An antibody Fv on the phage head-tail adaptor from Mahella australiensis

The target is a phage head-tail adaptor from the bacterium Mahella australiensis, possibly one domain of the full protein. Adaptors of this kind help join a phage's capsid to its tail.

Target sequence: MYWVVKAMDAIDAMIAATNNLIAENPSKISIHRTEYIEDENGGRKKVEITLPPFSGRLVPSAAKPQMVRDEAGGLVRASWTLIAPPEADIRVGSDVEDTFIVNGQTFKVVGVIYRKWHDQAYAIHAEAEVML

The site combines a helix, neighboring strands and nearby loops. The helix offers Ala7, Ala10, Met14, Ala17, Thr18 and Leu21, a mostly greasy face. The strands add Ile83, Arg115, Trp117, Tyr122 and His125, and the loops add Val4, Val5, Lys6 and His118. So the surface is largely hydrophobic and aromatic, with positive charge at Arg115 and Lys6.

The binder is an antibody Fv, numbered sequentially along each chain.

Starting design: VH: QVQLQQSDAELVKPGASVKISCKASGYNIFFEFMHWVKQKPEQGLEWIGYITPLADLTKYNEKFKGKATLTADKSSSTAYMQLNSLTSEDSAVYFCKMEDGLYWGQGTTLTVSS VL: DIVMTQSQKFMSTSLGNRVSVTCKASQNVDDELAWFQQKPGQSPKTLIYSASNRASGVPDRFTGSGSGTDFTLTINNVQSEDLAEYFCQQSYSEPFTFGGGTKLEIK

A model of the two together, with the target as the first chain:
């Protein structure tokens, strides 16, 4: 008799590991969300909110070119990954813009990847770009 | 573009060990479930197990416990599978595969021959 | 172990036709089923995950259907590059077992 090894056992370990990884070098992340909604005349109106903070970890993006030149010719790292707990509320889309600030630098969320095991998220990897 | 590059084919004698590598370029495997799969000529595929370096967790198909050992090097974005006590039954093509992102390595052919 | 059965080892068809490759699980696997394509001399390529979701870059002519124990990969408008072997795999319960494969030949 063999037992069914439930995939959910791995999910708890992965969530805990995500939280431990964040705790090694955490940043306090407050998402500033700009939304564009349709007004009564068919135009667009801007709504801004700041979400409750969460603990995340900002690391260089492994998936994209790492350096660009700013207007002064200096090299700056353009692409970053924000590692977040699975319950964080981070969005990307045509009608929403999420930004956050770390060490005085503003970042724009340009992609959101849920890291999943059997359809349950254990981390969010938000791709972010420096706003210069 | 993400690519999984596996180590070269191996010809080894029975009783030896071999360590097959799987290096991800353009992606860091630390956050992945990296699977290993065996394919014998004219036969189907067998799941060997996975490693997830983030949680330092490995899982093995019971058939491969003691035969295969899965490890990973976080800094080089490389997963490894060591196969021990090789016999002719271990002659096969071995693949690494990312759980997410749908990428397979090119395969590593292992031939165990006297 | 959950046994995955692909009852057809070989199938022949003509360009432009529709073919269906079947896969039967010995136990319920919900929608935790993937389909792979392996062309001669190449590594497998993921076509379908979660029974019906097309992987990125996979043509619309590949569709997956089914749930529970009975699953189907349908190839519409078969092209010459579809000459390959097709495998299913369940990921519901470890070990994550594969079907025996179905070789598609084009007349």
């Amino acid at each position: 008799m063999y037992w069914v090894v439930k995939a959910m056992d791995a999910i708890d370990a992965m969530i805990a590991a995500t939280n431990n990884l964040i705790a090694e070098n955490p940043s306090k992340i407050s998402i500033h969300r700009t939304e564009y909604i349709e007004d009564e005349n068919g135009g667009r109106k801007k709504v801004e909110i700041t979400l409750p903070p969460f603990s995340g970890r900002l690391v260089p993006s492994a998936a994209k070119p790492q350096m660009v030149r700013d207007e002064a010719g200096g090299l700056v790292r353009a692409s970053w990954t924000l590692i977040a707990p699975p319950e964080a509320d981070i969005r990307v889309g045509s009608d929403v813009e999420d930004t956050f600030i770390v060490n005085g630098q503003t970042f724009k969320v340009v992609g959101v990847i849920y890291r999943k095991w059997h359809d349950q998220a254990y981390a969010i990897h938000a791709e972010a770009e420096v706003m210069l | 573009q993400v690519q999984l590059q596996q180590s070269d084919a191996e010809l080894v004698k029975p009783g030896a060990s071999v360590k097959i590598s799987c290096k991800a370029s353009g992606y860091n495997i630390f956050f992945e479930f990296m699977h290993w799969v065996k394919q014998k000529p004219e036969q189907g595929l067998e799941w060997i197990g996975y490693i997830t370096p983030l949680a330092d967790l490995t899982k093995y198909n019971e058939k491969f416990k003691g035969k295969a050992t899965l490890t990973a090097d976080k800094s080089s974005s490389t997963a490894y599978m060591q196969l021990n006590s090789l016999t002719s039954e271990d002659s096969a093509v071995y693949f690494c595969k990312m759980e997410d992102g749908l990428y397979w390595g090119q395969g590593t052919t292992l031939t165990v021959s006297s | 172990d959950i046994v995955m059965t692909q009852s057809q080892k070989f199938m022949s068809t003509s360009l432009g036709n529709r073919v269906s490759v079947t896969c039967k699980a010995s136990q319920n696997v919900d929608d935790e089923l993937a389909w792979f394509q392996q062309k001669p001399g190449q590594s497998p390529k993921t076509l379908i995950y979660s029974a019906s979701n097309r992987a990125s870059g996979v043509p619309d002519r590949f569709t997956g259907s089914g749930s529970g124990t009975d699953f189907t990969l349908t190839i519409n408008n078969v092209q010459s590059e579809d000459l390959a072997e097709y495998f299913c795999q369940q990921s519901y319960s470890e070990p994550f077992t594969f079907g025996g494969g179905t070789k598609l030949e084009i007349k």

In its modelled pose, heavy-chain Phe30, Phe31, Phe33 and Leu54 cover the greasy helix and strands, heavy-chain Glu32 and Asp100 form salt bridges with target Arg115, and the light chain sits near the loops. No laboratory affinity measurements support what follows: structures and outcomes alike are computed. Each variant is compared with the baseline, the best design so far.

What happens when heavy-chain F33P, L54Q and E99D are combined with light-chain S91D? In the baseline, Phe33 (CDR-H1) packs against target Ala10, Met14, Trp117 and Tyr122. Leu54 (CDR-H2) covers Met14, Ala17, Leu21 and Tyr122, Glu99 (CDR-H3) rests on Trp117, and light-chain Ser91 (CDR-L3) only grazes His118.

Prediction: the variant ranks far lower, and the baseline stands. The model gives no reliable placement, so new contacts can't be read. A likely factor is the loss of hydrophobic bulk at 33 and 54, though the four edits aren't separated.

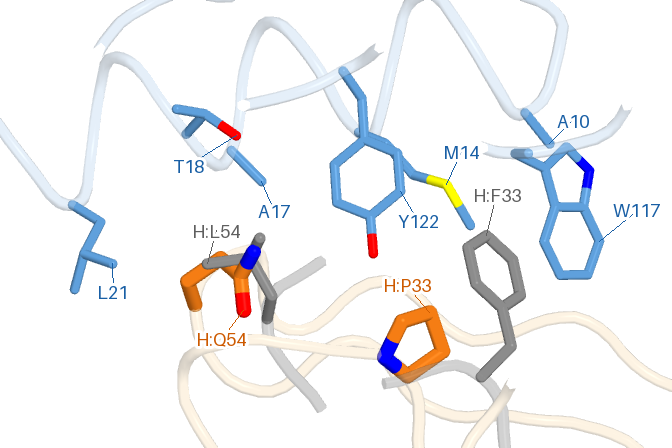
Close-up of heavy-chain L54Q and F33P, with old side chains gray, new ones orange, and target residues including Met14, Leu21, Trp117 and Tyr122 blue. Dashes in these pictures mark polar contacts in a single prediction; the description keeps to bonds found in a majority of the models.

How does the heavy chain fare with G26A, F31V, E32Q and F33Y, all in CDR-H1? Gly26 has no steady target contact. Phe31 packs on Leu21, Ile83 and His125 while its backbone hydrogen-bonds to Tyr122, Glu32 pairs with Arg115, and Phe33 lies against Ala10, Met14, Trp117 and Tyr122.

Prediction: this set is strongly deleterious, so the baseline is kept. The pose is too uncertain to show what the new residues touch. Valine is smaller than phenylalanine and glutamine lacks glutamate's charge, so either may contribute.

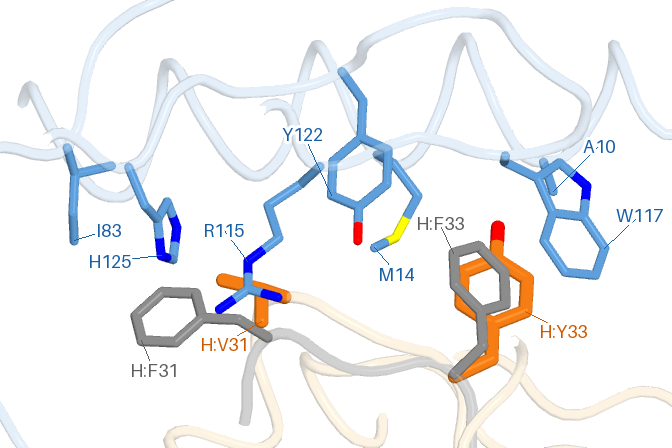
Close-up of heavy-chain F31V and F33Y, laid onto the earlier design's pose, near target Met14, Ile83, Trp117, Tyr122 and His125.

Does the pair F30Y and T52V in the heavy chain help? Phe30 (CDR-H1) packs on target Leu21, and Thr52 (CDR-H2) packs on Met14.

Prediction: the pair is expected to be a weaker binder, and the baseline doesn't change. Tyr30 now makes only slight contact with Leu21, while Val52 keeps Met14. Nearby, heavy-chain Ala55 loses Ala13 and Met14. Tyrosine's added hydroxyl may suit the greasy neighborhood of Leu21 less well.

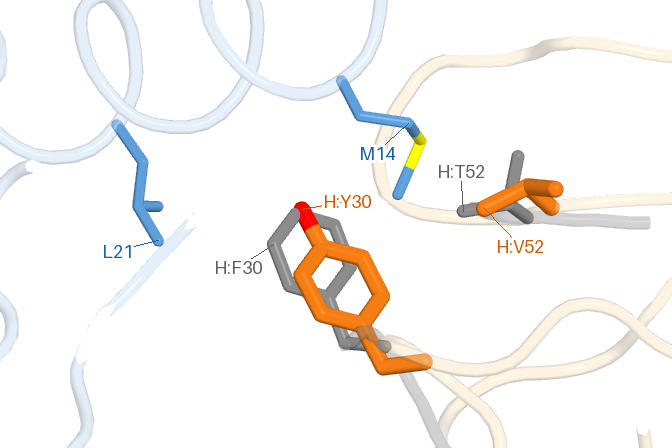
Close-up of heavy-chain T52V and F30Y with target Met14 and Leu21.

What if heavy-chain K59R and D100E are made together? Lys59 (CDR-H2) has no steady target contact, whereas Asp100 (CDR-H3) forms a salt bridge with Arg115.

Prediction: the change is neutral, so the baseline remains. Arg59 brushes Val5, and Glu100 is left with only a light touch on Arg115. The Glu32 salt bridge to Arg115 also disappears, as do Ala55's contacts with Ala13 and Met14. These losses would suggest a penalty, and the contacts don't explain why none is predicted.

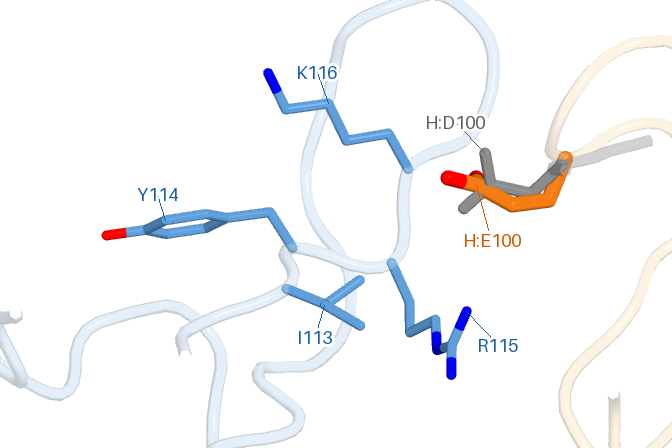
Close-up of heavy-chain D100E with target Ile113, Tyr114, Arg115 and Lys116.

Can Asp100 lose its charge? Here heavy-chain D100N joins light-chain S91G. Asp100 holds Arg115 through a salt bridge, and light-chain Ser91 barely reaches His118.

Prediction: binding is expected to stay about the same, and the baseline is retained. Asn100 packs on Arg115 and Lys116, and its side chain hydrogen-bonds to the backbone of Lys116. The backbone of Gly91 hydrogen-bonds to His118. Phe30 loses Leu21 and Glu32 loses its salt bridge. The new polar contacts may offset those losses.

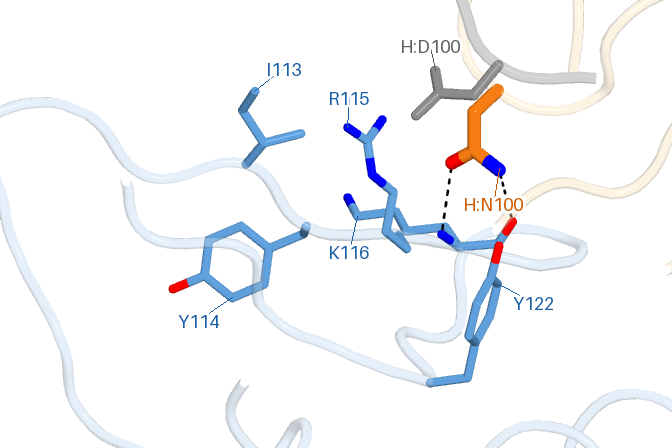
Close-up of heavy-chain D100N with target Ile113, Tyr114, Arg115, Lys116 and Tyr122.

What do F31Y and Y50T do in the heavy chain? Phe31 (CDR-H1) packs on Leu21, Ile83 and His125, with a backbone hydrogen bond to Tyr122. Tyr50 (CDR-H2) packs on Trp117.

Prediction: together they impair binding, leaving the baseline in place. No trustworthy pose emerges, so the new contacts stay unknown. One plausible cause is the loss of Tyr50's aromatic ring beside Trp117, but the added hydroxyl at 31 can't be ruled out.

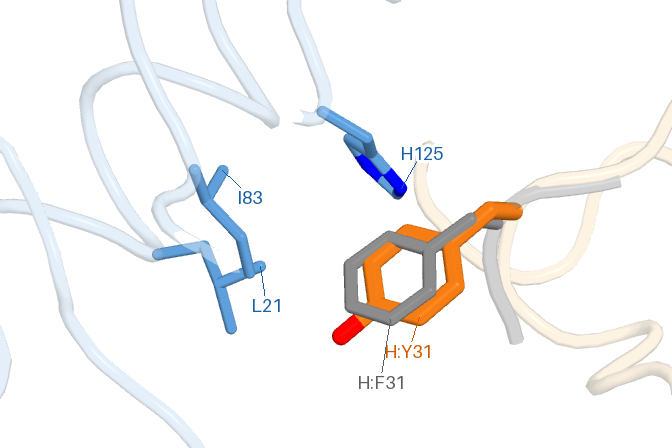
Close-up of heavy-chain F31Y with target Leu21, Ile83 and His125.

How well does the site accept heavy-chain Y27F, F30L, F31I and A55G? Tyr27 hydrogen-bonds to and packs on Arg115, Phe30 covers Leu21, and Phe31 packs on Leu21, Ile83 and His125 with its backbone bonded to Tyr122. Ala55, in CDR-H2, touches Ala13 and Met14.

Prediction: affinity is expected to fall sharply, and the baseline carries on. The interface isn't modelled with confidence. Two aromatic rings are exchanged for smaller aliphatic chains, which may leave the greasy surface less well covered, but no single edit can be blamed.

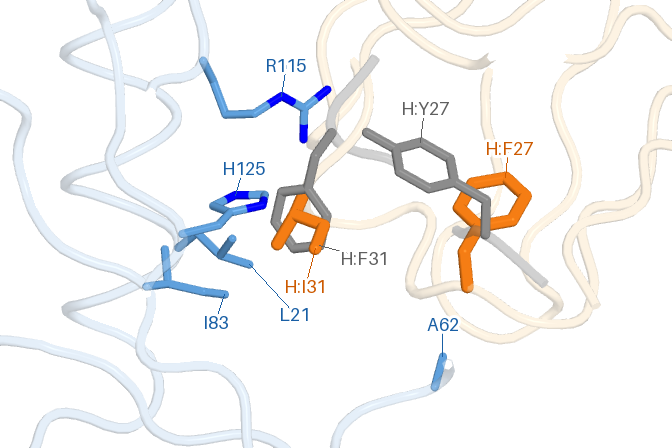
Close-up of heavy-chain F31I and Y27F with target Leu21, Ala62, Ile83, Arg115 and His125.

And if heavy-chain F30L, F31I and L54Q meet light-chain E94D? Phe30 packs on Leu21. Phe31 packs on Leu21, Ile83 and His125 and has a backbone hydrogen bond to Tyr122. Leu54 covers Met14, Ala17, Leu21 and Tyr122, and light-chain Glu94 (CDR-L3) rests on Val5.

Prediction: a much weaker binder is expected, so the baseline is unchanged. The computed placement is again unreliable. Putting a polar amide at 54, where Leu54 met mostly hydrophobic residues, is a likely contributor, although the other edits are equally present.

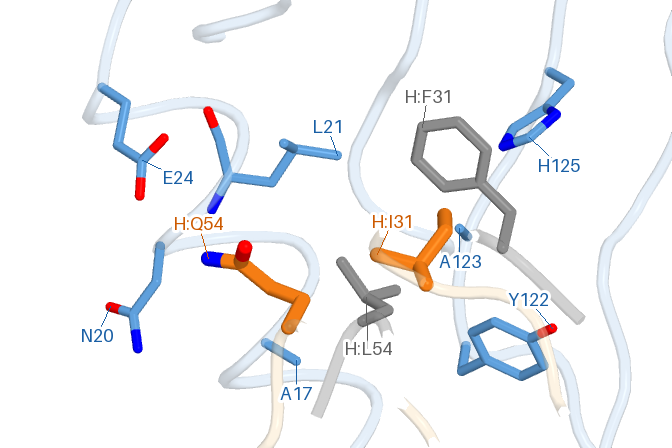
Close-up of heavy-chain F31I and L54Q with target Ala17, Asn20, Leu21, Glu24, Tyr122, Ala123 and His125.

Could new charge in the light chain accompany new aliphatic residues? This variant has heavy-chain G26L and F33I with light-chain S50R and F96M. Gly26 and Ser50 (CDR-L2) have no steady target contact. Phe33 packs on Ala10, Met14, Trp117 and Tyr122, and light-chain Phe96 packs on Trp117.

Prediction: the set ranks lower, and the baseline holds. Arg50 gains a salt bridge with Asp119, but Ile33 keeps only Met14 and Trp117, Met96 merely grazes His118, and Leu26 finds no steady contact. Tyr27 and Asp100 lose their polar links to Arg115, and Leu57 leaves Ala10. The lost packing and polar links may outweigh the gained charge pair.

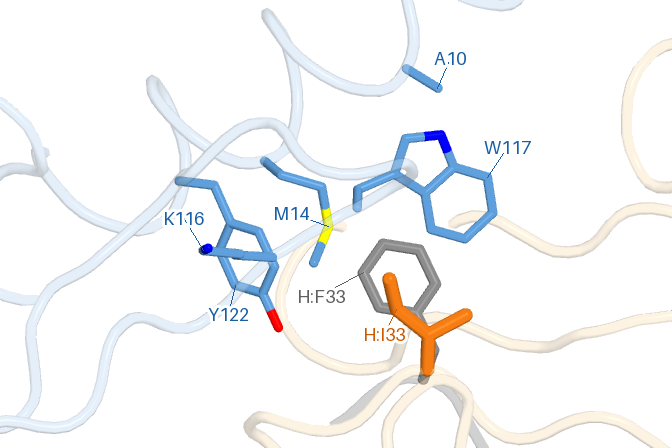
Close-up of heavy-chain F33I with target Ala10, Met14, Lys116, Trp117 and Tyr122.

What becomes of the interface with heavy-chain G26L, F33Y and Y50K plus light-chain S93D? Gly26 makes no steady contact, Phe33 packs on Ala10, Met14, Trp117 and Tyr122, Tyr50 packs on Trp117, and light-chain Ser93 (CDR-L3) lightly touches Val4 and Val5.

Prediction: binding is severely impaired, and the baseline stays. The model doesn't settle on a dependable pose. Lysine at 50 replaces an aromatic ring with a charged chain near Trp117, a plausible part of the problem, though not an isolated one.

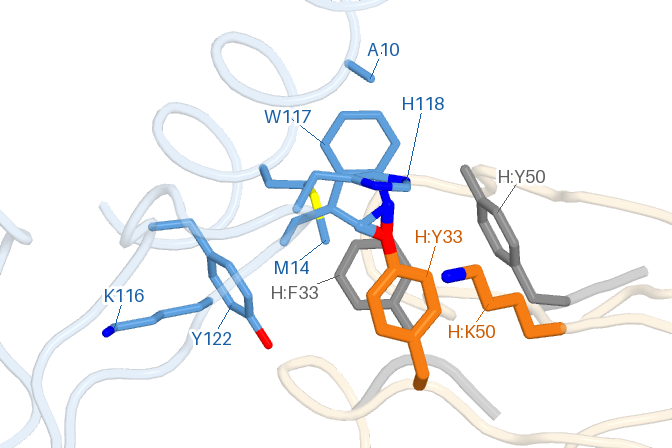
Close-up of heavy-chain F33Y and Y50K with target Ala10, Met14, Lys116, Trp117, His118 and Tyr122.

Do light-chain E32D and S91T change much? Glu32 (CDR-L1) hydrogen-bonds to and packs on His118, and Ser91 only skims that same residue.

Prediction: the effect is neutral, so the baseline persists. Asp32 trades His118 for a salt bridge with Lys6, but sits near the like-charged Asp119. The backbone of Thr91 hydrogen-bonds to His118. Elsewhere, light-chain Glu94 packs on Ala7 and comes close to the like-charged Asp9. Favorable and unfavorable charge contacts may roughly cancel.

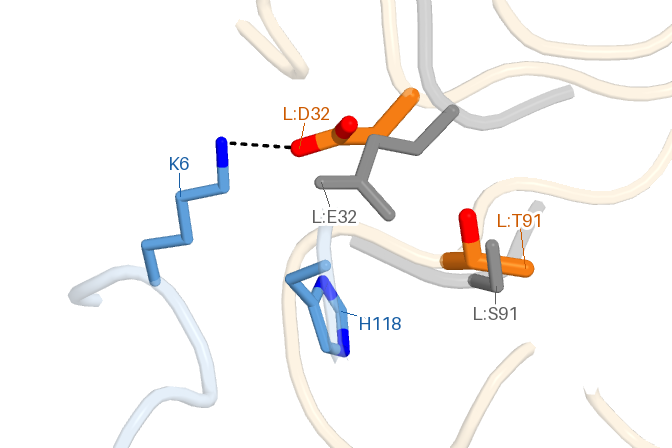
Close-up of light-chain E32D and S91T with target Lys6 and His118.

How do heavy-chain F33Y, L54Q, L57K and K59R behave as a group? Phe33 lies on Ala10, Met14, Trp117 and Tyr122. In CDR-H2, Leu54 covers Met14, Ala17, Leu21 and Tyr122, Leu57 packs on Ala10, and Lys59 has no steady contact.

Prediction: the group is strongly deleterious, and the baseline isn't replaced. No confident set of contacts results. Glutamine and lysine put polarity and charge where two leucines met a mostly greasy helix, which probably costs packing, but the shares of the four edits are unknown.

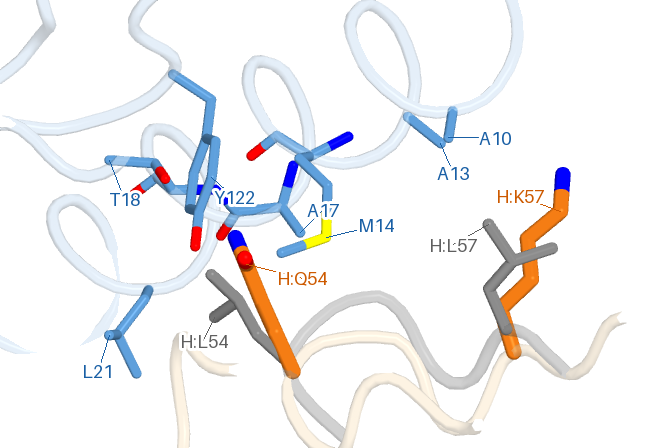
Close-up of heavy-chain L54Q and L57K, laid onto the earlier design's pose, near target Ala10, Ala13, Met14, Ala17, Thr18, Leu21 and Tyr122.

Is a large ring welcome at 100? Heavy-chain Y27E and D100W come with light-chain E32S and S93G. Tyr27 hydrogen-bonds to and packs on Arg115, Asp100 forms a salt bridge with it, light-chain Glu32 bonds to and packs on His118, and Ser93 faintly touches Val4 and Val5.

Prediction: the variant is expected to have reduced affinity, and the baseline survives. Glu27 does form a salt bridge with Arg115, and Trp100 packs on Ile113. Light-chain Ser32 and Gly93, however, have no steady contact. The shorter light-chain residues may simply reach too little of the target.

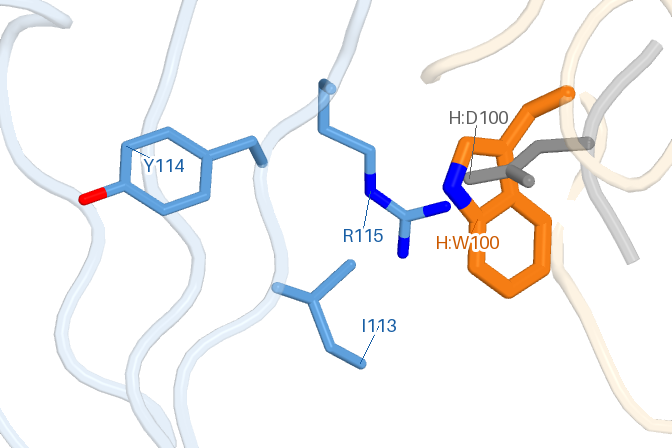
Close-up of heavy-chain D100W with target Ile113, Tyr114 and Arg115.

What do F31L and F33Y do with no other edits beside them? Both are in CDR-H1 of the heavy chain. Phe31 packs on Leu21, Ile83 and His125 and has a backbone hydrogen bond to Tyr122, while Phe33 packs on Ala10, Met14, Trp117 and Tyr122.

Prediction: even this small set ranks far lower, and the baseline endures. Its contacts can't be modelled confidently. Leucine lacks phenylalanine's ring and tyrosine adds a hydroxyl, so one or both may disturb the hydrophobic fit.

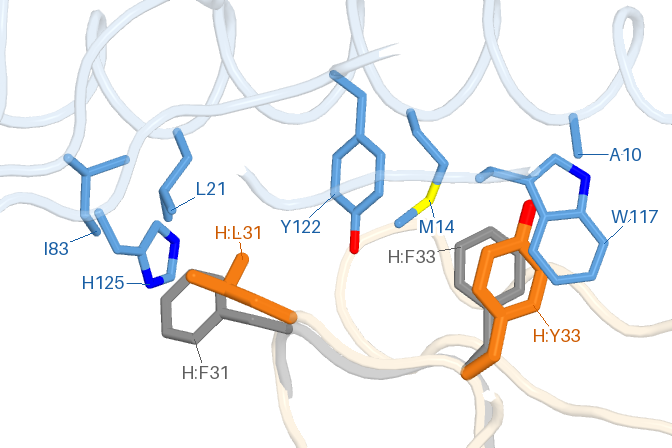
Close-up of heavy-chain F31L and F33Y, laid onto the earlier design's pose, near target Met14, Leu21, Ile83, Trp117, Tyr122 and His125.

Can Trp117 manage with less aromatic company? Heavy-chain Y50L and light-chain F96S both replace residues that pack on it.

Prediction: the pair is deleterious, so the baseline stays put. Leu50 still packs on Trp117, but light-chain Ser96 makes no steady target contact. Serine is small and polar, so the lost packing at 96 may well matter, though Y50L isn't tested alone.

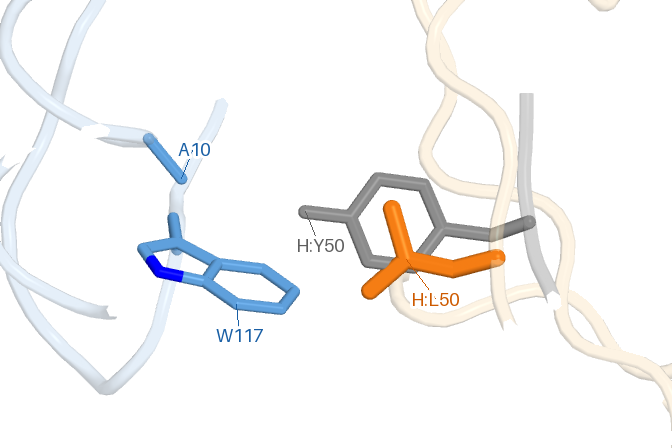
Close-up of heavy-chain Y50L with target Ala10 and Trp117.

What follows from heavy-chain Y27G with light-chain Y92D? Tyr27 hydrogen-bonds to and packs on Arg115, whereas light-chain Tyr92 (CDR-L3) has no steady target contact.

Prediction: the variant is expected to be a stronger binder and becomes the new baseline, carrying both edits forward. Asp92 forms a salt bridge with Lys6, and its backbone hydrogen-bonds to the backbone of Ala7. Gly27 touches nothing steadily, Phe33 loses Ala10 and Ala55 loses Ala13. The new opposite-charge pair with Lys6 is the likeliest source of the gain, though the edits aren't separated.

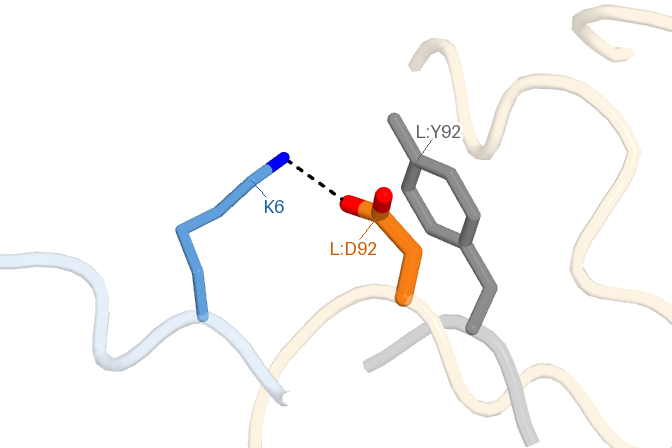
Close-up of light-chain Y92D with target Lys6.

On this new baseline, what do heavy-chain F33M, T52V and L54F do with light-chain S93Y? Phe33 now packs on Met14, Trp117 and Tyr122, Thr52 on Met14, and Leu54 on Met14, Ala17, Leu21 and Tyr122. Light-chain Ser93 grazes Val4, Val5, Lys6 and Ala7.

Prediction: binding improves again, and this variant becomes the baseline. Tyr93 packs on Val4 and Lys6, and Phe54 on Ala17 and Tyr122. Met33 keeps Trp117, and Val52 just touches Met14. Phe31's backbone hydrogen bond moves from Tyr122 to Arg115, while His35 and Tyr50 lose Trp117. The larger tyrosine at 93 may help by covering more of the loop, but the four edits share the credit.

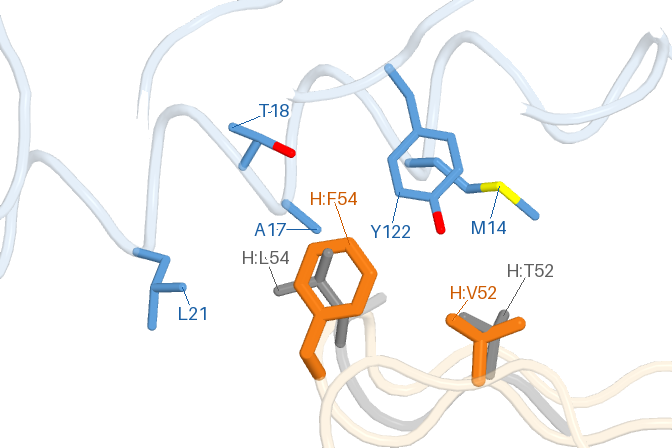
Close-up of heavy-chain L54F and T52V with target Met14, Ala17, Thr18, Leu21 and Tyr122.

That variant is the best design overall, and it is predicted to bind far better than the starting one, with a confidently modelled interface. It carries heavy-chain Y27G, F33M, T52V and L54F, and light-chain Y92D and S93Y.

Final design: VH: QVQLQQSDAELVKPGASVKISCKASGGNIFFEMMHWVKQKPEQGLEWIGYIVPFADLTKYNEKFKGKATLTADKSSSTAYMQLNSLTSEDSAVYFCKMEDGLYWGQGTTLTVSS VL: DIVMTQSQKFMSTSLGNRVSVTCKASQNVDDELAWFQQKPGQSPKTLIYSASNRASGVPDRFTGSGSGTDFTLTINNVQSEDLAEYFCQQSDYEPFTFGGGTKLEIK

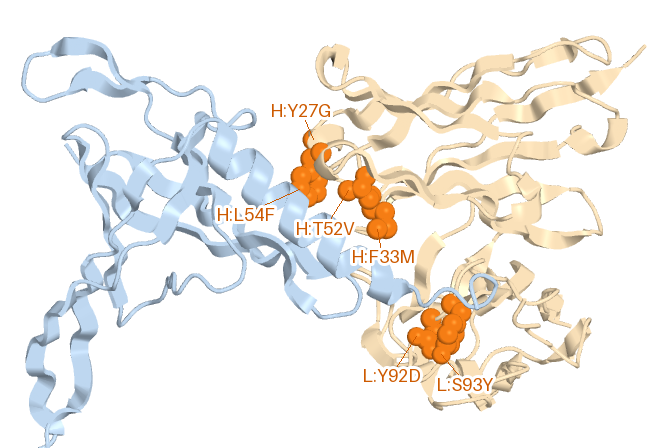
The whole final complex, with the target pale blue, the binder pale orange, and the side chains that differ from the start shown as orange spheres.

What, then, does this target want from a binder? The predictions favor a greasy heavy-chain surface against the helix and strands. Phenylalanine at 31 is the safest choice, since every set replacing it ranks lower. Position 30 also appears to favor phenylalanine. At 54, leucine or phenylalanine fits, while every set with glutamine does far worse. At 33, phenylalanine and methionine appear in favored designs, whereas sets with tyrosine, proline or isoleucine fall behind. These edits always come in company, so the lessons are tendencies.

Around Arg115, the predictions favor a polar or acidic residue at heavy-chain 100, where aspartate, glutamate and asparagine rank about equally. Tyr27 seems dispensable, since glycine there is part of an improved design.

In the light chain, an acidic residue at 92 suits Lys6, and a tyrosine at 93 can cover the loop. Phenylalanine at 96 is worth keeping beside Trp117, as both sets that replace it lose ground. Position 91 tolerates glycine or threonine.

What the predictions advise against is polar or charged replacements on the greasy heavy-chain face, and trading several packing residues at once for a single new salt bridge.